Target, a DUF2513 domain-containing protein from Pseudoruminococcus massiliensis: MKLNYDCVRDVLLKLEEILTCEYSDGTISIESINIDNLYQALSDDYSVEDIFYSAYNLEQAGFLDANFLFGDGRIVDGVIFNITYSGHQFLQQIRPKTVWDKSKSVFKNIGTISVDIIKSVTSTILTDTINHYIHLPDSSNST

Starting binder, a 113-residue nanobody (VHH): QVQLVESGGGLVQPGRSLRLSCAASGYISSNSSRAWYRQAPGKQRELVASISGGGILYYADSVKGRFTISRDNGKNTVYLQMNSLKPEDTAVYYCNVNLSDYWGQGTQVTVSS

Predicted starting complex, target first:
Amino acid sequence: MKLNYDCVRDVLLKLEEILTCEYSDGTISIESINIDNLYQALSDDYSVEDIFYSAYNLEQAGFLDANFLFGDGRIVDGVIFNITYSGHQFLQQIRPKTVWDKSKSVFKNIGTISVDIIKSVTSTILTDTINHYIHLPDSSNST
Amino acid sequence: QVQLVESGGGLVQPGRSLRLSCAASGYISSNSSRAWYRQAPGKQRELVASISGGGILYYADSVKGRFTISRDNGKNTVYLQMNSLKPEDTAVYYCNVNLSDYWGQGTQVTVSS
């Protein structure tokens, strides 16, 4: 199963949109999202396999706080509780369209894509973009 | 905070039926997942049956055709109908809501001649 990098980004953007906070009784809580609801929100654009695999890989990468239920070697249920702190950092990194479009040019040339590769490529492109506007040296670029 | 109370367990002869209930207190979304697990002595807790927020059913092979999971959202209750019980079904049964860390005390089911 190949990871669909556009689906990964759109899963995070959609989750940011639909995860809601409730304030009640002096307590802040986030109502969780069932993976079926995530599918319904994205099914016009992506297959069920791409959506579930993207969400699962985001959780494995530590970007979602979620639980998945496996039966017969496939995802049969899932609940997403929140986007983690690291997940929000990653989302802000991949959100800008110019960063994303440049990153996709790299992804098409690499062939095999993981969440770690998406993070690494988009981080580099974002850093280059920031350095262009504020003229800071990129000390991490030595390797 | 959600509290879960399982009930309906007992001692029954092989081939008989039991119906387990799980009542939840507190807020639970109507789209919350429901599951039943069981744990036999010296064994790990295992998934028995689930119903997703969207109504998708799953049954472990060992119970398929004999057990039926259902829910009543109006009463915040999930059920497990257990037919044709076997000694191998002997365990403490636990319900779970929303694939979370919320666990009840469980209810003992013992199938013995």

Residues are numbered sequentially along each chain, not by an antibody scheme. All structures and effects on binding described here are computed, and none is measured.

The site on the target spans a loop (E31 to N34), helical residues D36 and N37, and strands bearing N67, L69, G71, V76 to V79 and F81, with D72 in a further loop. It mixes acidic and hydrophobic side chains. In the starting binder, CDR1 hydrogen-bonds to the first loop and D77, CDR2 meets D36 and the surface around V76, and CDR3 lies against the strands. In the binder's framework, L47 rests on target L69, and D61 sits near the like-charged target D72.

## Design 1: N31F and G54A

Binder N31, in CDR1, only grazes target N34 and N37, while the backbone of G54, in CDR2, hydrogen-bonds to target D36. With N31F and G54A, the design scores below the starting binder. Its placement on the target is uncertain, so new contacts cannot be described. Phenylalanine may suit these polar neighbors poorly, or the CDR2 turn may need glycine's flexibility.

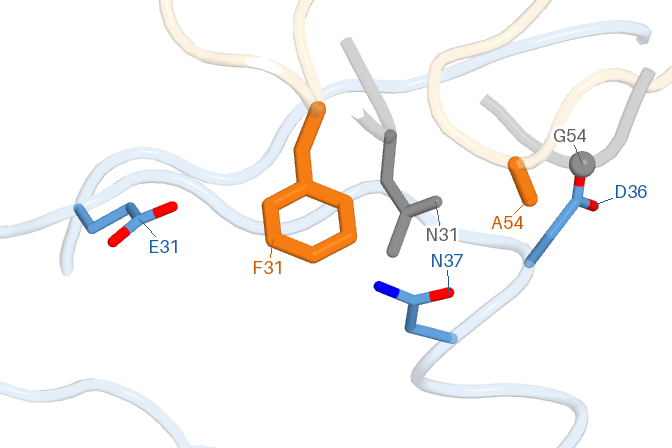
G54A and N31F near target E31, D36 and N37, with old side chains in gray, new ones in orange and target residues in blue. These views use one predicted model apiece and draw its polar contacts as dashes; the discussion ignores those that don't recur across predictions.

## Design 2: S29K and S33N

Both mutations fall in CDR1, where S29 brushes target E31 and S33 hydrogen-bonds to target N34 and D77. The result is a large predicted loss, with no reliable binding geometry. Asparagine may be too long to reproduce serine's bonds, though S29K could also contribute.

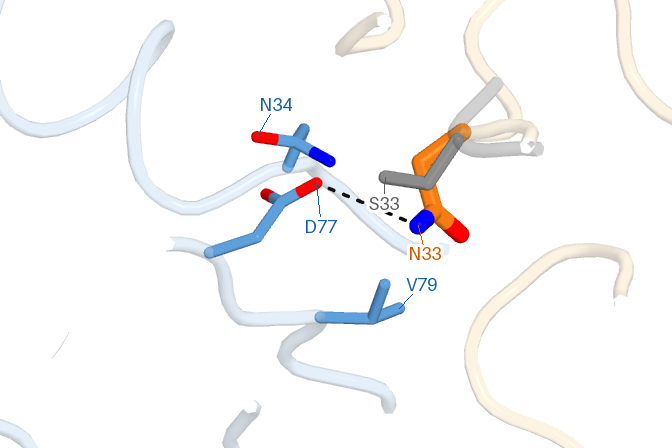
S33N with target N34, D77 and V79.

## Design 3: I56E and Y58D

In CDR2, I56 makes marginal contact with target D36 and V76, and Y58 lies against target G71 and V76. Making both acidic gives a far poorer predicted binder, which cannot be positioned with confidence. Repulsion from target D36 and D72 is plausible, as is the cost of losing the aromatic ring.

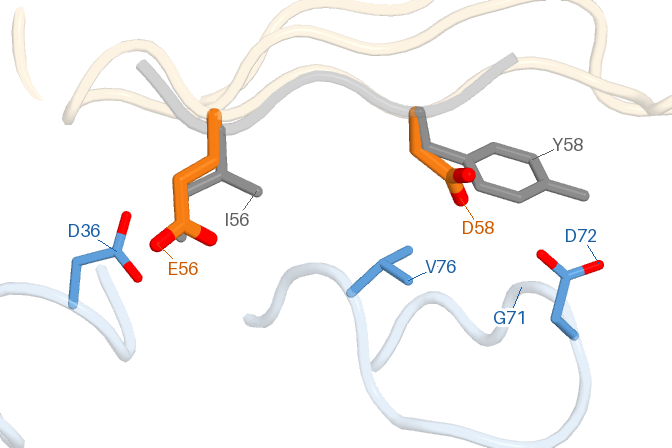
Y58D and I56E, overlaid on the earlier design's pose, with target D36, G71, D72 and V76.

## Design 4: L57T and N98D

Binder L57, in CDR2, has no persistent target contact. N98, in CDR3, hydrogen-bonds to target S32 and touches target V79. The pair is computed to be favorable and becomes the best design so far.

D98 lies against target V79 and F81, and its backbone hydrogen-bonds to target N67. Binder L99 gives up its own backbone bond to N67 and its contact with V79, while binder N31 gains a bond to the backbone of target S32. T57 stays off the interface, which suggests that a reseated CDR3 is responsible, although neither mutation is tested alone.

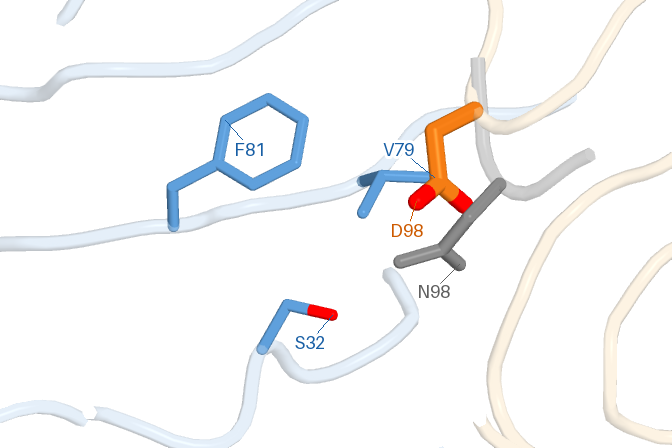
N98D with target S32, V79 and F81.

## Design 5: S30K and I56R

These mutations place positive charges at CDR1 S30, which has no lasting target contact, and CDR2 I56, which skims target D36. The design is predicted to bind more tightly, and both are carried forward alongside L57T and N98D. R56 forms a salt bridge with D36, and K30 just reaches target E31. Charge complementarity is the likely reason, though the contributions cannot be separated.

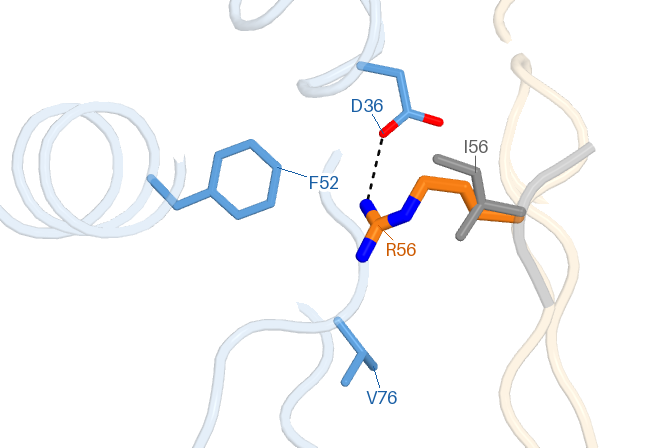
I56R with target D36, F52 and V76.

## Design 6: I51Y

Binder I51, at the start of CDR2, has only a faint contact with target D77. I51Y scores far below the best design so far. Tyrosine's contact is equally faint, so the interface does not explain the loss. This position usually faces the nanobody's core, where a larger ring could distort the loop.

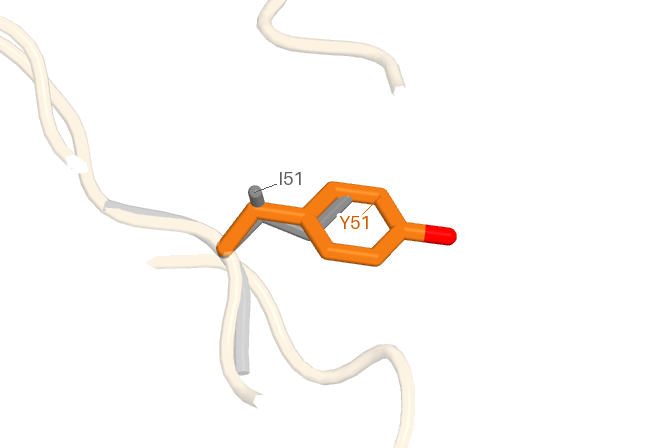
I51Y, with no target residue close enough to be drawn.

## Design 7: R56G and Y58Q

Binder R56 supplies the salt bridge to target D36, and Y58 covers target G71, D72 and V76. The double mutant is predicted to bind much more weakly. It docks differently, with the G56 backbone and Q58 hydrogen-bonding to target N67, and Q58 touching target V79. Removing charge and ring together probably leaves CDR2 too little to hold its former place.

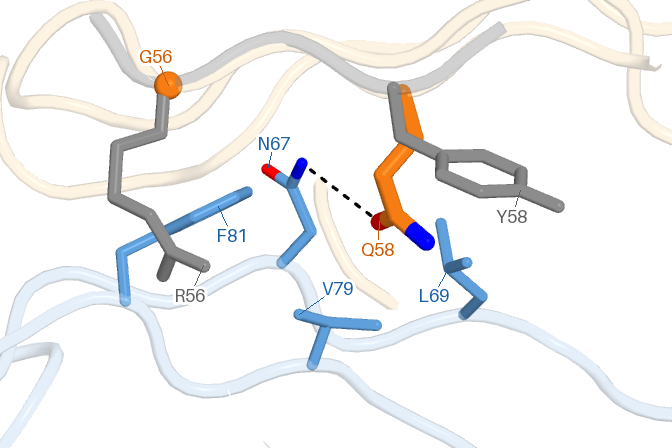
Y58Q and R56G, with the old binder overlaid on the new pose, near target N67, L69, V79 and F81.

## Design 8: T57L and D98L

T57L restores the original leucine at a position away from the target. D98L replaces the residue that touches target V79 and F81 and bonds to N67 through its backbone. Together they produce a large predicted loss.

L98 lies against target L69 and D77 instead. Binder Y27 loses its bond to target E31, and L99 its contact with target F68. New contacts from binder R56 to target F52 and from the binder D61 backbone to target D72 do not compensate. Leucine at 98 may pull CDR3 out of position.

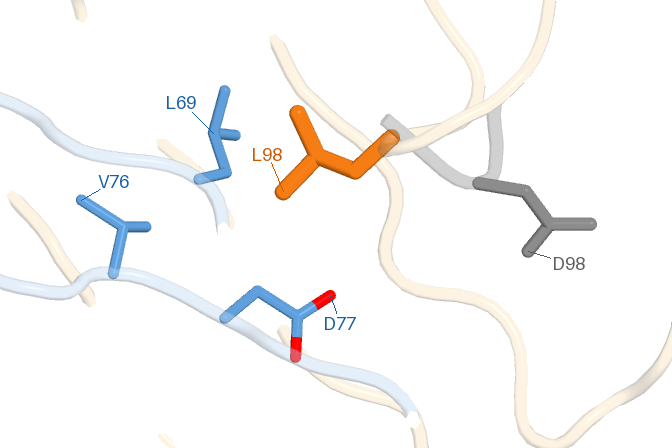
D98L, with the old binder overlaid on the new pose, near target L69, V76 and D77.

## Design 9: S52R

Binder S52, in CDR2, hydrogen-bonds to target D36. Arginine here is computed to be strongly unfavorable. Yet R52 forms a salt bridge with D36, presses against D36 and D77, and bonds to the backbone of target V76. These contacts do not account for the outcome. A long side chain may be strained in a space that suits serine, and binder R56 already pairs with D36.

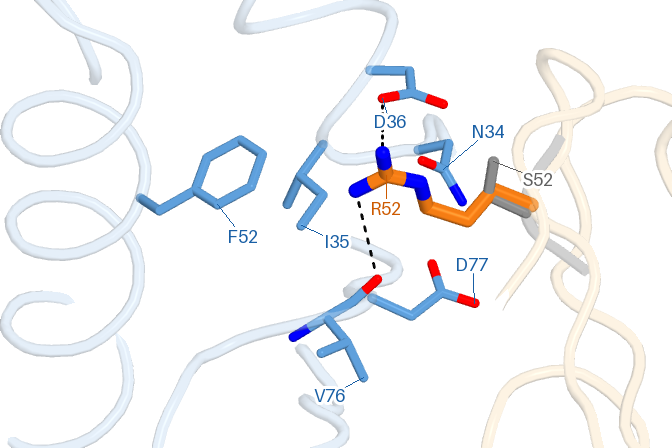
S52R with target N34, D36, V76 and D77.

## Design 10: S33T and S52H

Two binder serines are enlarged: S33, which bonds to target N34 and D77, and S52, which bonds to target D36. This design is a far poorer predicted binder, and its pose is unresolved. Threonine keeps a hydroxyl but adds a methyl group, and histidine adds a ring, so crowding at either position is plausible.

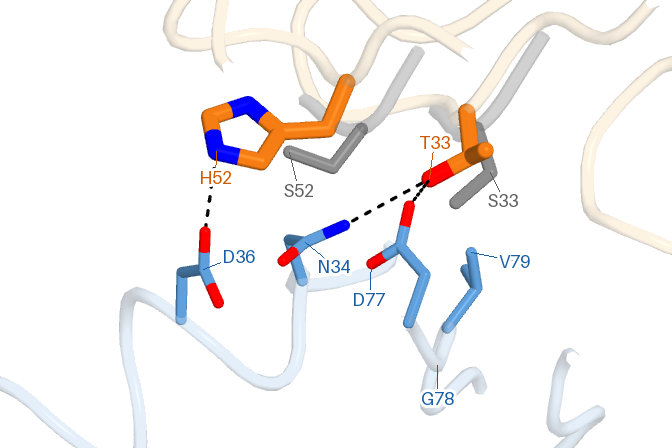
S33T and S52H with target N34, D36, D77 and V79.

## Design 11: S32N and Y58F

Binder S32, in CDR1, lightly touches target N34, and Y58 rests on target G71, D72 and V76. The mutated pair scores below the best design so far. N32 makes no consistent contact, and F58 keeps G71 and V76 but not D72. Binder L99 adds contacts with target G78 and V79. The tyrosine hydroxyl may matter near D72, but S32N could equally be responsible.

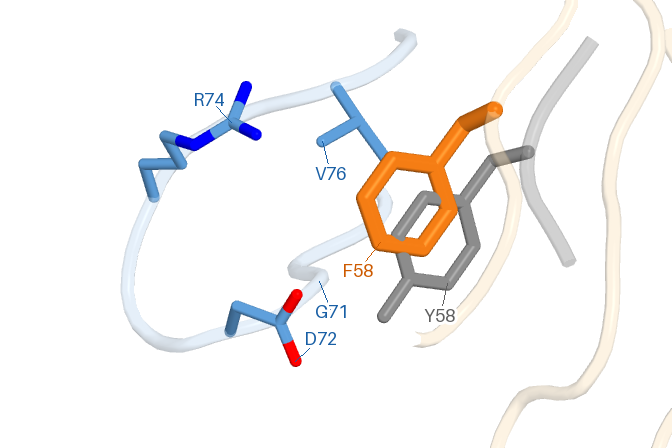
Y58F with target G71, D72, R74 and V76.

## Design 12: S33N and R56K

Binder S33 links target N34 and D77, while R56 pairs with target D36. Substituting asparagine and lysine leads to much weaker predicted binding. K56 keeps the salt bridge, but N33 bonds only to D77. Binder S52 also loses its bond to D36, and L99 its contact with D77. Suspicion falls mainly on position 33, where extra bulk could displace neighbors, though lysine is not cleared.

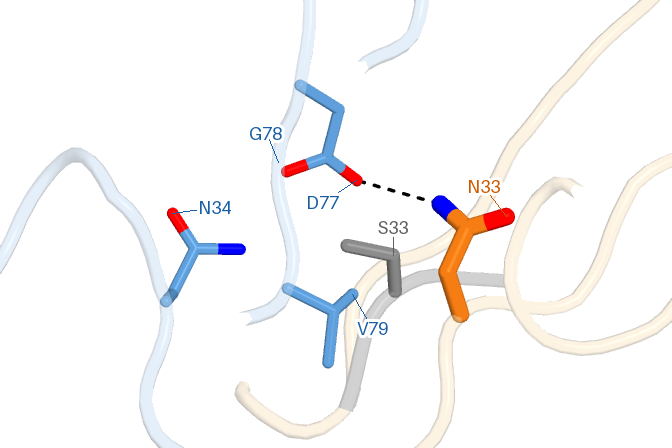
S33N with target N34, D77, G78 and V79.

## Design 13: S33Q

Here binder S33, with its bonds to target N34 and D77, is changed alone. The predicted loss is large. Q33 makes neither bond and lies against target V79. Binder L99 loses contact with D77, and a new salt bridge from R56 to D77 does not make up the difference. This isolated change supports the inference that position 33 needs a short hydroxyl side chain.

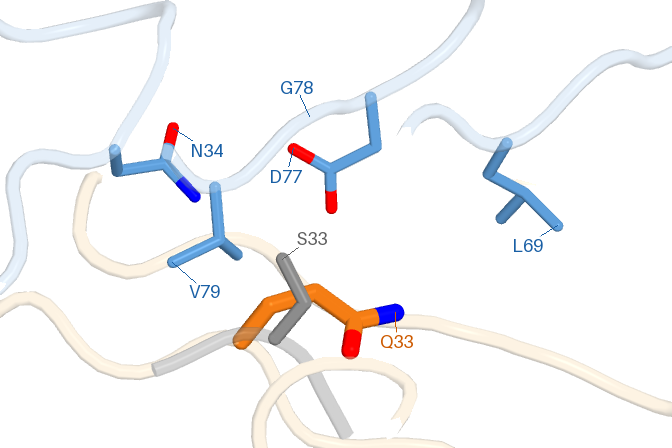
S33Q with target N34, L69, D77 and V79.

## Design 14: L99F

Binder L99, in CDR3, contacts target N67, F68, L69 and D77. L99F is a better predicted binder and becomes the best design so far. F99 retains only L69 and D77, so broader contact does not explain the gain. A flat, rigid ring may fit this part of the strand surface more closely than leucine does.

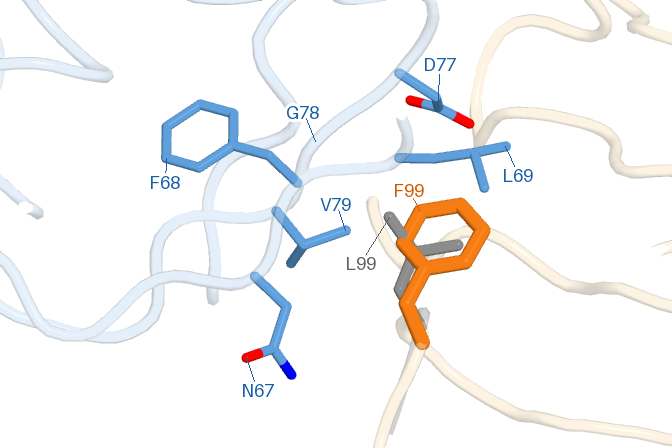
L99F with target N67, F68, L69 and D77.

## Design 15: Y58S

In the best design so far, Y58 lies against target G71 and V76 and hydrogen-bonds to target D72. Shortening it to serine is computed to be unfavorable. S58 has no sustained contact, and the design loses ground even though binder D61 is no longer close to the like-charged D72. Tyrosine's reach and ring surface probably both contribute.

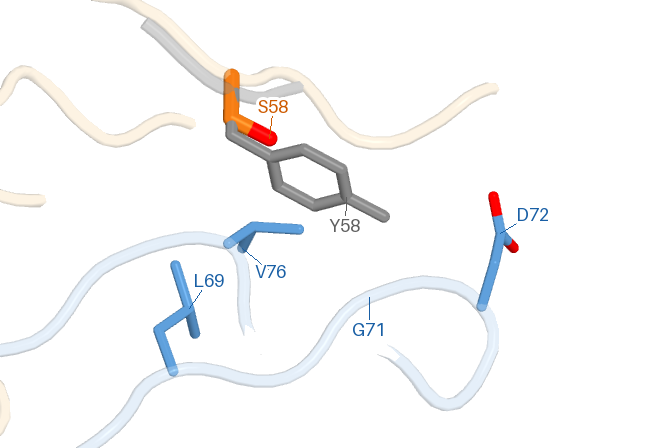
Y58S with target L69, G71, D72 and V76.

## Design 16: Y27A and D98Y

Binder Y27, in CDR1, rests against and hydrogen-bonds to target E31, while D98 meets target N67, V79 and F81. With alanine at 27 and tyrosine at 98, the design scores far below the best design so far. No dependable pose emerges. Losing the grip on E31, crowding CDR3, or both could be the cause.

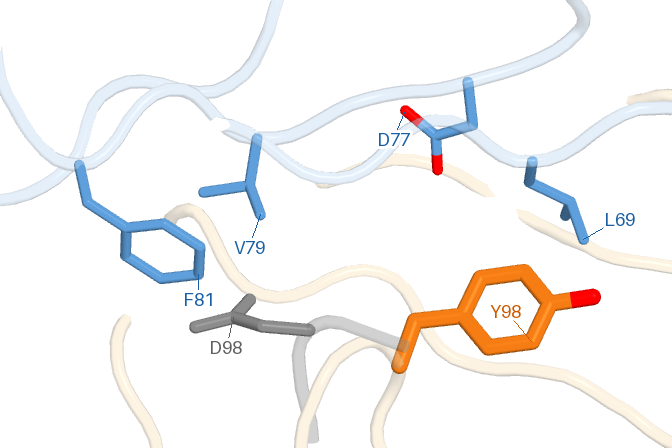
D98Y with target L69, D77, V79 and F81.

## Design 17: D98E

This mutation lengthens binder D98, which touches target V79 and F81 and bonds to N67 through its backbone, without changing its charge. The design is predicted to bind more weakly. E98 keeps those contacts and adds a hydrogen bond to target S32, while binder F99 gains target G78 and V79. The contacts offer no explanation, though the shorter aspartate may hold the loop's shape better.

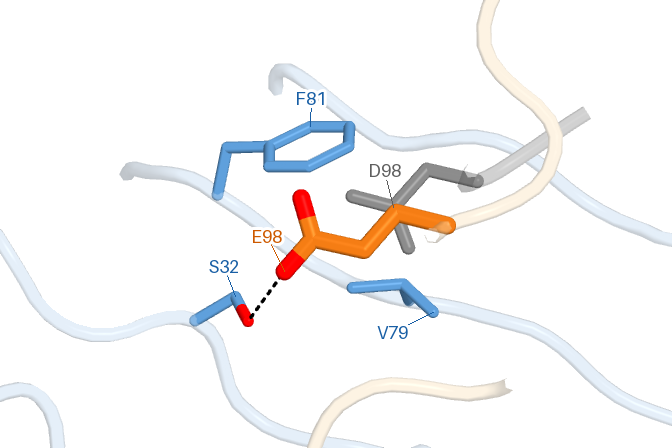
D98E with target S32, V79 and F81.

## Design 18: G53E and S100G

Binder G53, in CDR2, and S100, in CDR3, sit at the edge of contact with target N34 and N67, respectively. Changing both is computed to be strongly unfavorable. The binder shifts, with E53 grazing target S32 and N34 and G100 losing contact. Binder Y27 and S29 lose their bonds to target E31. Binder N31 trades its bond to the target S32 backbone for another to that residue and touches target V79, and R56 settles against target D36. Added bulk and negative charge at 53 may dislodge CDR1, though glycine could also loosen CDR3.

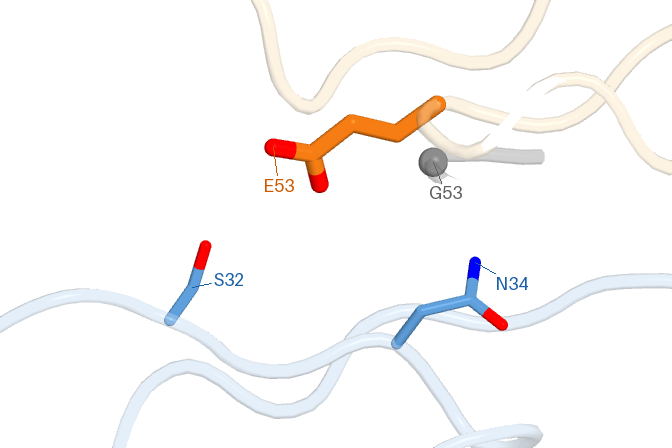
G53E with target S32 and N34.

## The final design and the target's preferences

The overall best is design 14, which carries S30K, I56R, L57T, N98D and L99F. It scores far above the starting binder, and its interface is predicted with confidence.

Final sequence: QVQLVESGGGLVQPGRSLRLSCAASGYISKNSSRAWYRQAPGKQRELVASISGGGRTYYADSVKGRFTISRDNGKNTVYLQMNSLKPEDTAVYYCNVDFSDYWGQGTQVTVSS

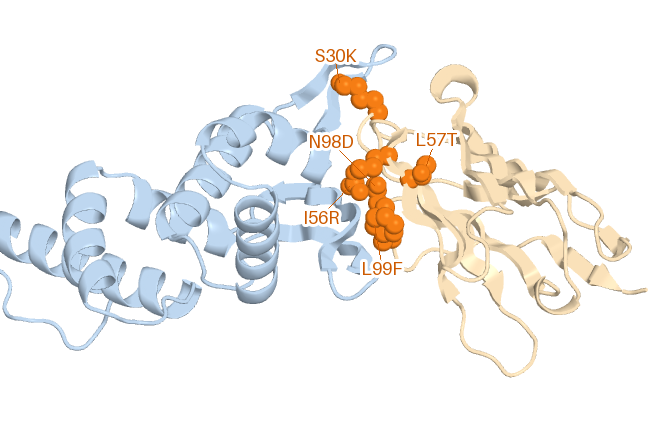
The final complex, with the target in pale blue, the binder in pale orange and side chains that differ from the start as orange spheres.

The predictions favor positive charge where it can reach the target's acids. In the final model, binder K30 forms salt bridges with target E22 and E31, and R56 with D36 and D77. Between them, they favor small hydroxyl side chains: binder S33 for target N34 and D77, and S52 for D36. Binder Y27, S29 and N31 add hydrogen bonds along the target loop from E31 to N34.

On the strands, the predictions favor aromatic rings, with binder Y58 over target G71 and V76 and bonded to D72, and F99 against L69 and D77. At binder position 98, beside target V79 and F81, aspartate is preferred even to glutamate.

They disfavor enlarging binder positions 33, 51 and 52 or removing the ring at 58. On the weaker evidence of paired mutations, acidic residues in CDR2 and bulky hydrophobic ones at 98 are also best avoided. An added salt bridge or hydrogen bond is not enough for a predicted gain here, and the side chain's size appears to matter as much as its chemistry.